# A nanobody against a Listeria DUF1033 protein

Aromatic rings and charged side chains lie close together on the loops of this site. The chemical problem is to cover the rings without burying a charge that has no partner. The target is a DUF1033 family protein from Listeria innocua, possibly a single domain of it, and the binder is a nanobody.

Target sequence: MTKWNVYLTKGEYEPWWFFEEWETSIQADFTFSEKEAAFAKYQELAEGLLRNYPNHQTKKDCLLAAWNEEEVEYCEDCEDDIQTFHGLILFFNGEVYQPTSEEKETIFKNVLTFA

Starting nanobody: EVQLLESGGGLVQPGGSLRLSCAASGRTISSLVMAWFRQAPGKERELVSEINALNLTFYADSVKGRFTISRDNSKNTLYLQMNSLKPEDTAVYYCNAVEPKHGRLFEYWGQGTLVTVSS

The predicted pose of the binder on its target:
Amino acid sequence: MTKWNVYLTKGEYEPWWFFEEWETSIQADFTFSEKEAAFAKYQELAEGLLRNYPNHQTKKDCLLAAWNEEEVEYCEDCEDDIQTFHGLILFFNGEVYQPTSEEKETIFKNVLTFA
Amino acid sequence: EVQLLESGGGLVQPGGSLRLSCAASGRTISSLVMAWFRQAPGKERELVSEINALNLTFYADSVKGRFTISRDNSKNTLYLQMNSLKPEDTAVYYCNAVEPKHGRLFEYWGQGTLVTVSS
Repeated sequence: MTKWNVYLTKGEYEPWWFFEEWETSIQADFTFSEKEAAFAKYQELAEGLLRNYPNHQTKKDCLLAAWNEEEVEYCEDCEDDIQTFHGLILFFNGEVYQPTSEEKETIFKNVLTFA
Repeated sequence: EVQLLESGGGLVQPGGSLRLSCAASGRTISSLVMAWFRQAPGKERELVSEINALNLTFYADSVKGRFTISRDNSKNTLYLQMNSLKPEDTAVYYCNAVEPKHGRLFEYWGQGTLVTVSS
């Protein structure tokens, strides 16, 4: 059985940390049985994040963070502002998808920066 | 506060193997993101491998297929199994832990352990 998930997240950490209860940051879950549909949705959402936020970073195959420095929430325990991050995650069968070298150079080239 | 102590480094011939250990104290590692970094002379420190609280792993392209990161939560210890070692793997290897607190990240480093791969 094949299952693709494209998650949009919003929270106080970039999407690649996956700390305990990270799922509470999920704002949207787009589920597909077909790879190309998942890739098309991922690219659509990634382009939206890049268009709407001045800061972005990619880490660990298909994990994208985007943020505006002005979007913060006050943390009373810290007595300081905490950065809000918007994240995009691509899962294949419950694990972070690791694109092939060809996919990185063709399908994801325009929306992700690979280290 | 998390304290990290690496061990297992040494001199090894090309093609050989070593297992690095990083004993953690001060906090259980099950909820932390743990990693190995390395720094060769004259180079910047680079990420070698990472494991998160879900046991999802990441490997630098240069070590994929040769190195395996793992942890034993009952011993509060992170491991790096290094096989098929090459001279370019020569570096000081550092254990790294990242702890979330109140919307912030706290990063901890060990002192490092030297791995030398040479004939």

Every structure and every binding effect described here is a computed prediction, and none is a measurement. Residues are numbered sequentially along each chain, without an antibody numbering scheme. Each mutant is made from, and compared with, the best design so far, called the template. All mutations are in the binder.

## The aromatic patch

The first mutant is E50D+L105P. The binder's Glu50, in CDR2, forms a salt bridge with the target's Lys60, while Leu105, in CDR3, lies against the target's Tyr13, Trp17 and Phe19. If this pair is tested, it should come out ahead of the starting design, so it becomes the template.

Asp50 keeps the bridge and Pro105 touches the same rings. The binder's Phe58 reaches target Gln98 and its Asp61 pairs with target Lys104, although CDR3 loses backbone hydrogen bonds to Tyr13. Proline may stiffen the loop, but the two mutations cannot be credited separately.

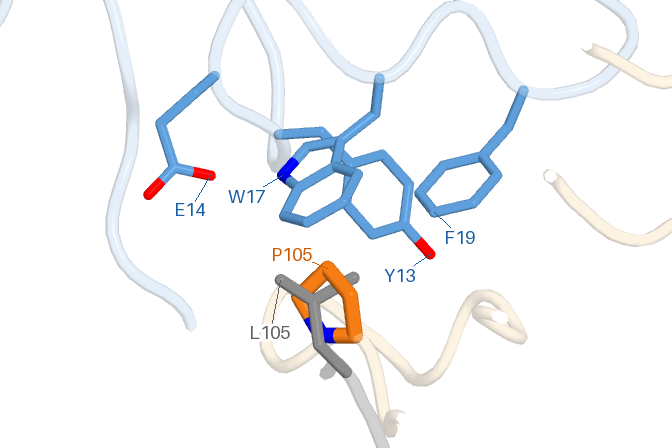
L105P beside target Tyr13, Glu14, Trp17 and Phe19, with the old side chain gray, the new one orange and the target's residues blue. In every panel, a dashed line is a polar contact in that particular model; only those that persist from model to model count as bonds in the text.

L56T changes a CDR2 leucine that rests on the target's Phe18 and Glu95. As a result, predicted affinity decreases sharply. Thr56 makes no lasting contact, and the binder's Arg104 loses its salt bridge to target Asp80. Threonine is probably too short and polar to cover Phe18.

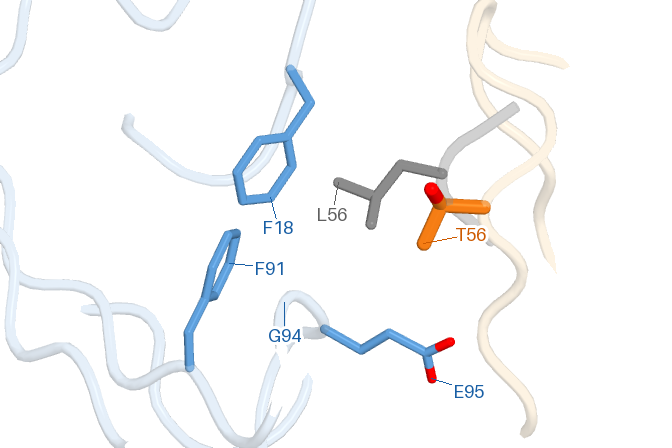
L56T with target Phe18, Phe91, Gly94 and Glu95.

P100S+P105R replaces two CDR3 prolines, the first touching target Phe19 and the second Tyr13, Trp17 and Phe19. This mutant is likely to bind far less avidly than the template. No reliable pose emerges, so its contacts cannot be read. Trading two rigid, nonpolar residues for flexible, polar ones plausibly weakens both the loop's shape and its packing.

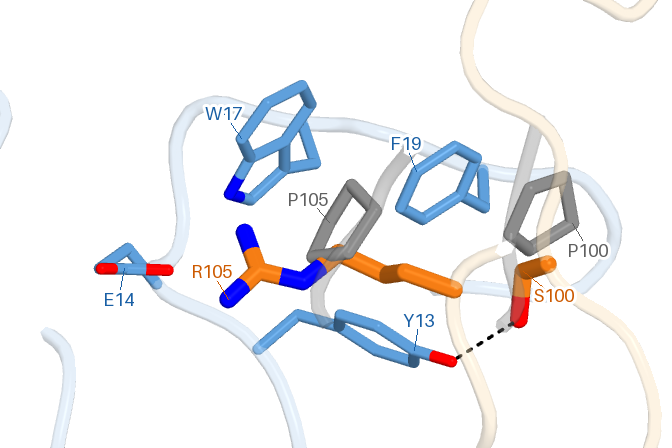
P100S+P105R with target Tyr13, Glu14, Trp17 and Phe19.

L56T+V98I combines the threonine substitution over target Phe18 and Glu95 with a change to CDR3's Val98, which contacts target Trp17 and Phe19. Predicted binding, given these mutations, drops steeply. Ile98 still meets both rings, while Thr56 only grazes target Val96. Since L56T is costly alone, this mutant says little about Ile98.

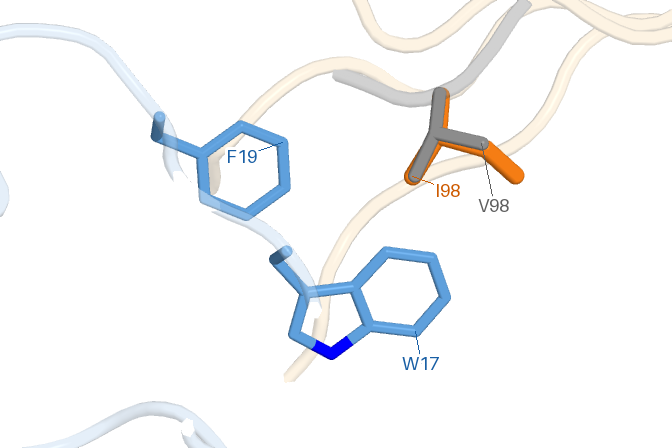
V98I with target Trp17 and Phe19.

## The Lys60 region and the CDR3 loop

F58I removes a CDR2 ring that sits against the target's Lys60 and Gln98. If it is tested, it should come out far behind the template. Ile58 only brushes those residues and their neighbors, and the salt bridges from the binder's Asp50 and Arg104 disappear. A flat ring probably supports the long lysine side chain better than a branched one can.

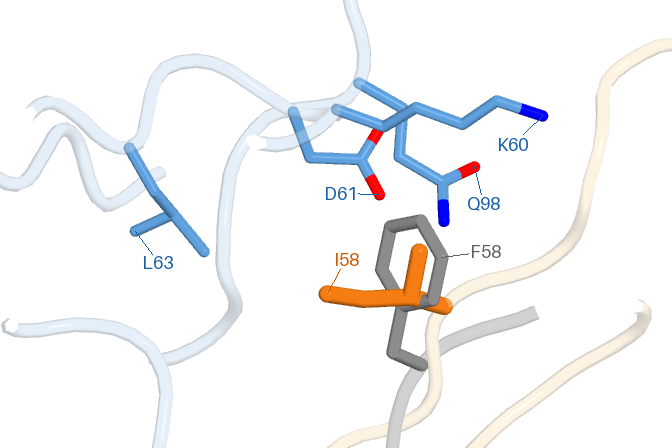
F58I with target Lys60, Asp61, Leu63 and Gln98.

F58Y+G103H alters the same ring on Lys60 and Gln98, along with a CDR3 glycine that scarcely reaches target Glu12, Tyr13 and Ile82. As a result, predicted affinity increases, and both mutations enter the template.

Tyr58 keeps the phenylalanine's contacts and adds target Val96. His103 hydrogen-bonds to Glu12 and lies against Cys75 and Ile82, while the neighboring binder His102 loses its hold on Cys75, Cys78 and Ile82. Both new side chains make extra contacts, so either or both could account for the gain.

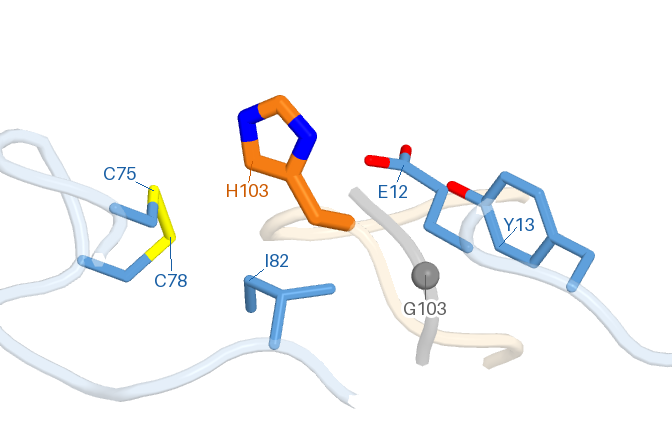
G103H with target Glu12, Tyr13, Cys75, Cys78 and Ile82, the old binder laid onto the new pose.

E99L+P105W changes CDR3's Glu99, at the fringe of target Phe19, and the proline covering Tyr13, Trp17 and Phe19. The mutant is likely to bind much less avidly than the template. Leu99 remains peripheral, and Trp105 meets all three rings and hydrogen-bonds to target Glu14. However, the binder's Asn52 and Tyr59 lose hydrogen bonds to target Phe18 and Gln98. The bulky indole may unseat CDR2 from a distance, though Leu99 could also contribute.

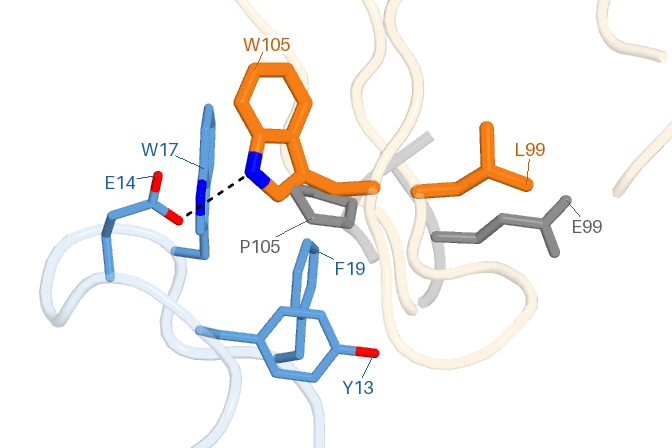
E99L+P105W with target Tyr13, Glu14, Trp17 and Phe19.

Y58R+E99M replaces the tyrosine on target Lys60, Val96 and Gln98, together with the glutamate near Phe19. Binding, given this pair, is predicted to drop heavily. The binder shifts, its Asp50 loses the bridge to Lys60, and both new side chains make only glancing contact. Arg58 is the likelier cause, since it removes the ring and brings positive charge near target Lys59 and Lys60, but it is not tried alone.

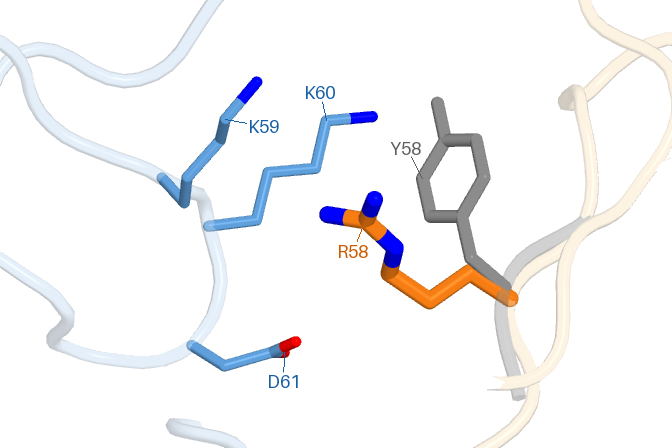
Y58R with target Lys59, Lys60 and Asp61, the old binder laid onto the new pose.

## CDR3 and the neighboring loops

K101S shortens a CDR3 lysine that has no persistent contact with the target. If it is tested, it should come out ahead of the template, and Ser101 is carried forward. The serine itself only skims target Tyr13, but the binder's His102 takes over from His103 at target Glu12 and Cys75 and regains Cys78. The benefit seems indirect: a small residue may let the loop settle differently.

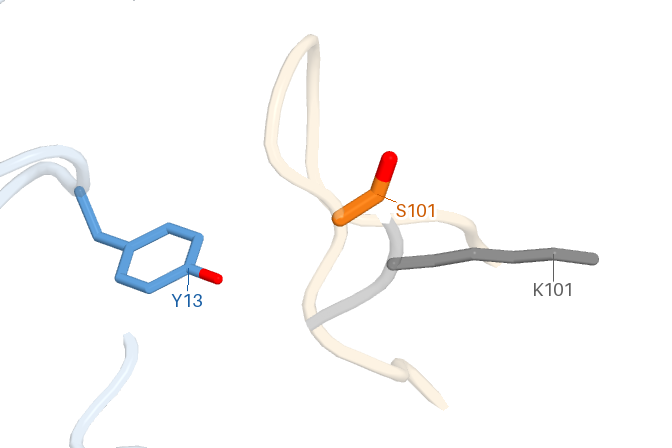
K101S with target Tyr13.

D50E+N52R changes two CDR2 residues. Asp50 pairs with target Lys60, and Asn52 both touches target Phe18 and hydrogen-bonds to its backbone. As a result of these mutations, computed affinity decreases greatly.

Glu50 retains the salt bridge, but Arg52 loses the hydrogen bond and puts a like charge beside Lys60. The binder's Tyr58 also lets go of target Asp61 and Val96. Because the starting design accommodates Glu50, suspicion falls mainly on the arginine.

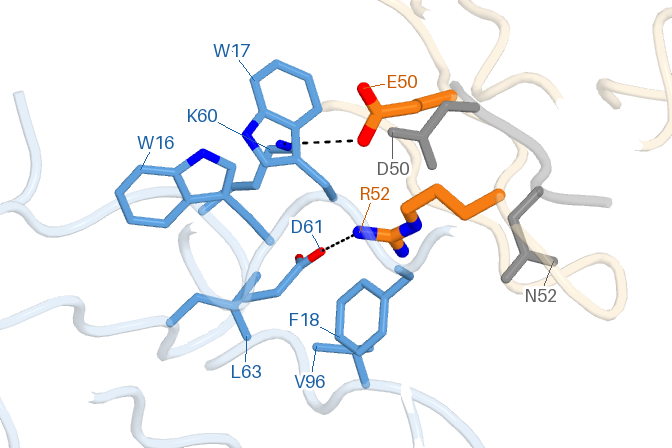
D50E+N52R with target Trp16, Trp17, Phe18, Lys60, Asp61, Leu63 and Val96.

V98I, now alone, adds one carbon to the valine on target Trp17 and Phe19. This mutant is likely to bind far less avidly than the template. Ile98 touches the same rings, but the binder's Pro100 parts from target Tyr13 and its framework Leu47 from Lys60. The space may be too tight for anything larger, though the contacts hardly explain so large an effect.

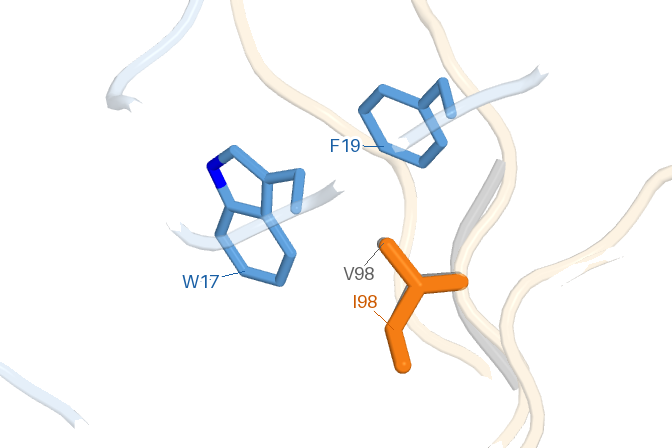
V98I with target Trp17 and Phe19.

V98M+H102E changes that valine on Trp17 and Phe19 and the histidine that hydrogen-bonds to target Glu12 and contacts Cys75, Cys78 and Ile82. Modelled binding, given both, drops sharply. Met98 stays on the rings. Glu102 keeps Cys78 but loses the hydrogen bond and sits against target Asp77. Repulsion between the acids is a plausible cause, as is extra bulk at position 98.

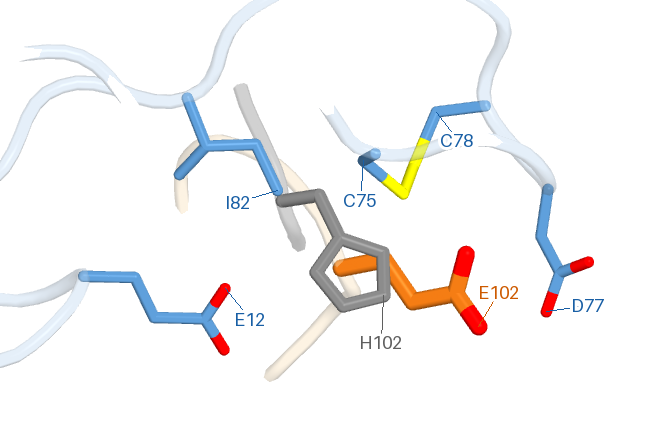
H102E with target Glu12, Cys75, Asp77, Cys78 and Ile82.

V33Y+S101L enlarges CDR1's Val33, which lies on target Phe19, and the serine skimming Tyr13. If this pair is tested, it should come out far behind the template. Tyr33 contacts target Trp17 instead, and Leu101 finds no stable partner. The binder's Asn52 loses its hydrogen bond to Phe18, and Leu56 leaves that ring. Tyrosine may crowd CDR2 away, while leucine may undo the benefit of a small residue at 101.

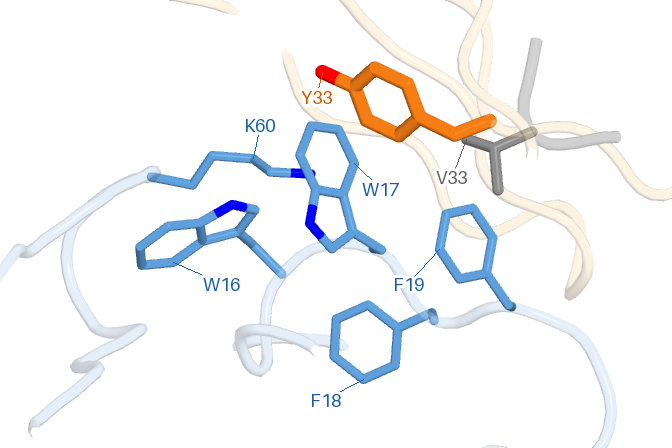
V33Y with target Trp16, Trp17, Phe18, Phe19 and Lys60.

## CDR2 and the central contacts

N52M replaces the asparagine that touches target Phe18 and hydrogen-bonds to its backbone. As a result, expected affinity decreases markedly. Met52 still contacts Phe18 but cannot make that bond. The binder's Ala53 makes a backbone bond there instead, while Tyr58 loses target Asp61 and Val96. The same rearrangement occurs with Arg52, suggesting that the small amide helps position CDR2.

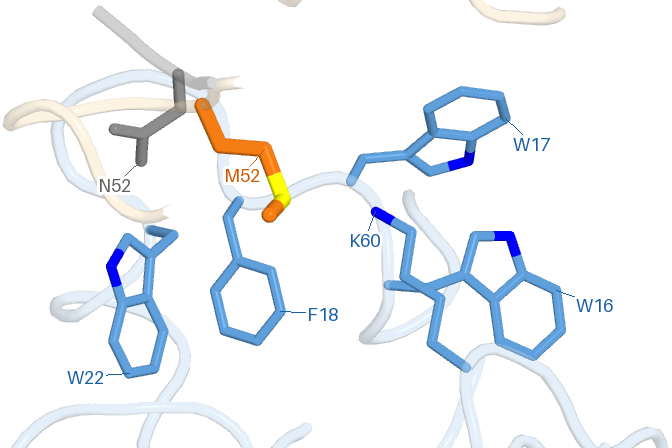
N52M with target Trp16, Trp17, Phe18, Trp22 and Lys60.

L56N puts an amide in place of the leucine on target Phe18. The mutant is likely to bind much less avidly than the template. The binder moves, Asn56 rests on target Glu95, and binder Asn52 and Tyr58 lose their hydrogen bonds. Asparagine is close to leucine in shape, so together with Thr56 it points to a need for a hydrophobic side chain.

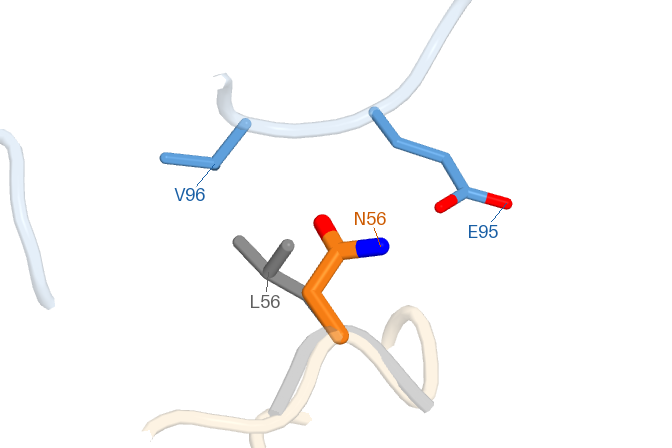
L56N with target Glu95 and Val96, the old binder laid onto the new pose.

Y58I+H103G removes two rings. Tyr58 contacts target Lys60, Val96 and Gln98 and hydrogen-bonds to target Asp61, while His103 now leans on target Asp80. Predicted binding, given this pair, drops steeply. Ile58 keeps only Lys60, Gly103 makes little contact, and the binder's Asp50 switches from Lys60 to Lys59. This echoes F58I and leaves the value of His103 unresolved.

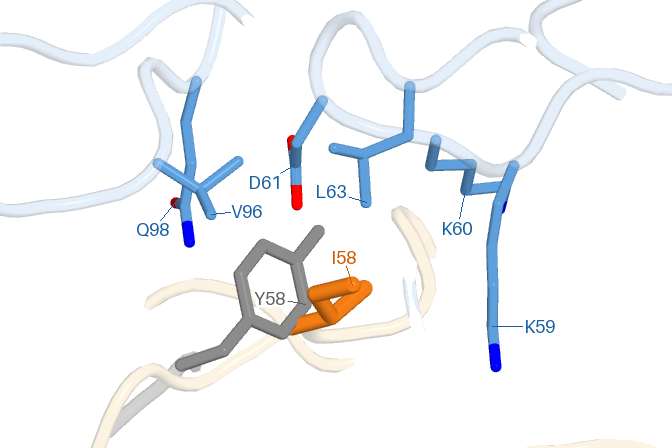
Y58I with target Lys59, Lys60, Asp61, Leu63, Val96 and Gln98.

N52Y+Y58F changes the asparagine bonded to target Phe18 and strips the hydroxyl from the tyrosine that lies on Lys60 and bonds to target Asp61. If it is tested, it should come out far behind the template. The modelled pose is too uncertain to interpret. Earlier templates carry Phe58, so the bulky Tyr52 is the more probable cause.

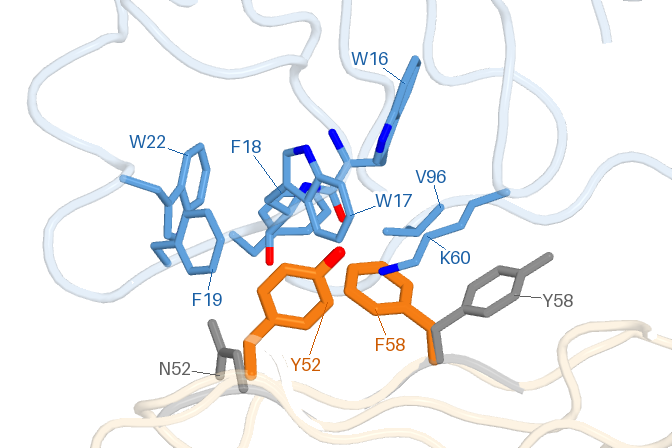
N52Y+Y58F with target Trp16, Trp17, Phe18, Phe19, Trp22, Lys60 and Val96, the mutant laid onto the template's pose.

D50N+P100W neutralizes the partner of target Lys60 and enlarges the proline on target Tyr13 and Phe19. As a result, predicted affinity decreases greatly. Again no dependable pose is found. Losing the salt bridge or forcing an indole into the proline's place could each be responsible.

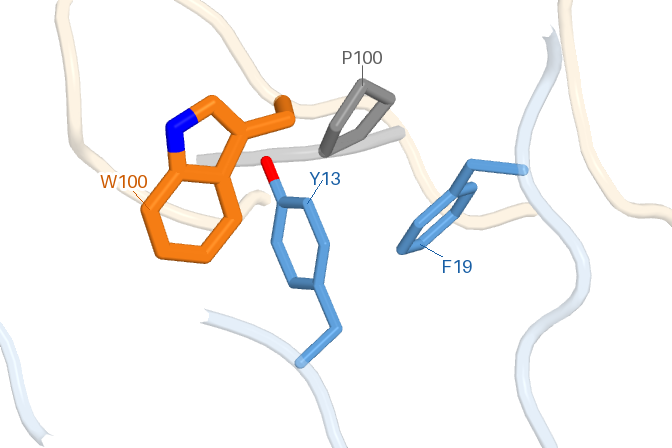
P100W with target Tyr13 and Phe19, the mutant laid onto the template's pose.

## What this target wants from a binder

The best design carries E50D+F58Y+K101S+G103H+L105P. It is predicted to bind far better than the starting nanobody, with a confidently modelled interface.

Final nanobody: EVQLLESGGGLVQPGGSLRLSCAASGRTISSLVMAWFRQAPGKERELVSDINALNLTYYADSVKGRFTISRDNSKNTLYLQMNSLKPEDTAVYYCNAVEPSHHRPFEYWGQGTLVTVSS

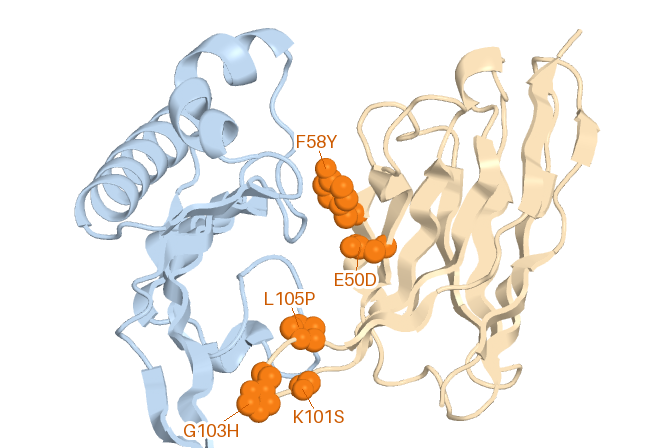
The whole final complex, with the target pale blue, the binder pale orange and the side chains that differ from the start as orange spheres.

Over the target's Tyr13, Trp17 and Phe19, the predictions favor compact, nonpolar binder residues: Val33, Val98, Pro100 and Pro105. Even isoleucine at 98 is disfavored, while the evidence at the other three positions comes from paired mutations. At target Phe18, they favor hydrophobic Leu56 against the ring and Asn52 bonded to the backbone.

Around target Lys60, they favor an acid at binder position 50 and an aromatic ring at 58, with Asp50 and Tyr58 in the best design. Near the target's acidic Glu12, Asp77 and Asp80, the favored CDR3 has a small serine at 101 followed by two histidines, although only the serine's benefit is isolated.

The predictions argue against added bulk over the aromatic patch, polar residues at 56, large side chains at 52 and loss of the ring at 58. They also suggest keeping positive charge away from target Lys60 and negative charge away from target Asp77. A mutation that preserves its own contacts can still disturb others across the interface, so each is best judged on the whole modelled complex.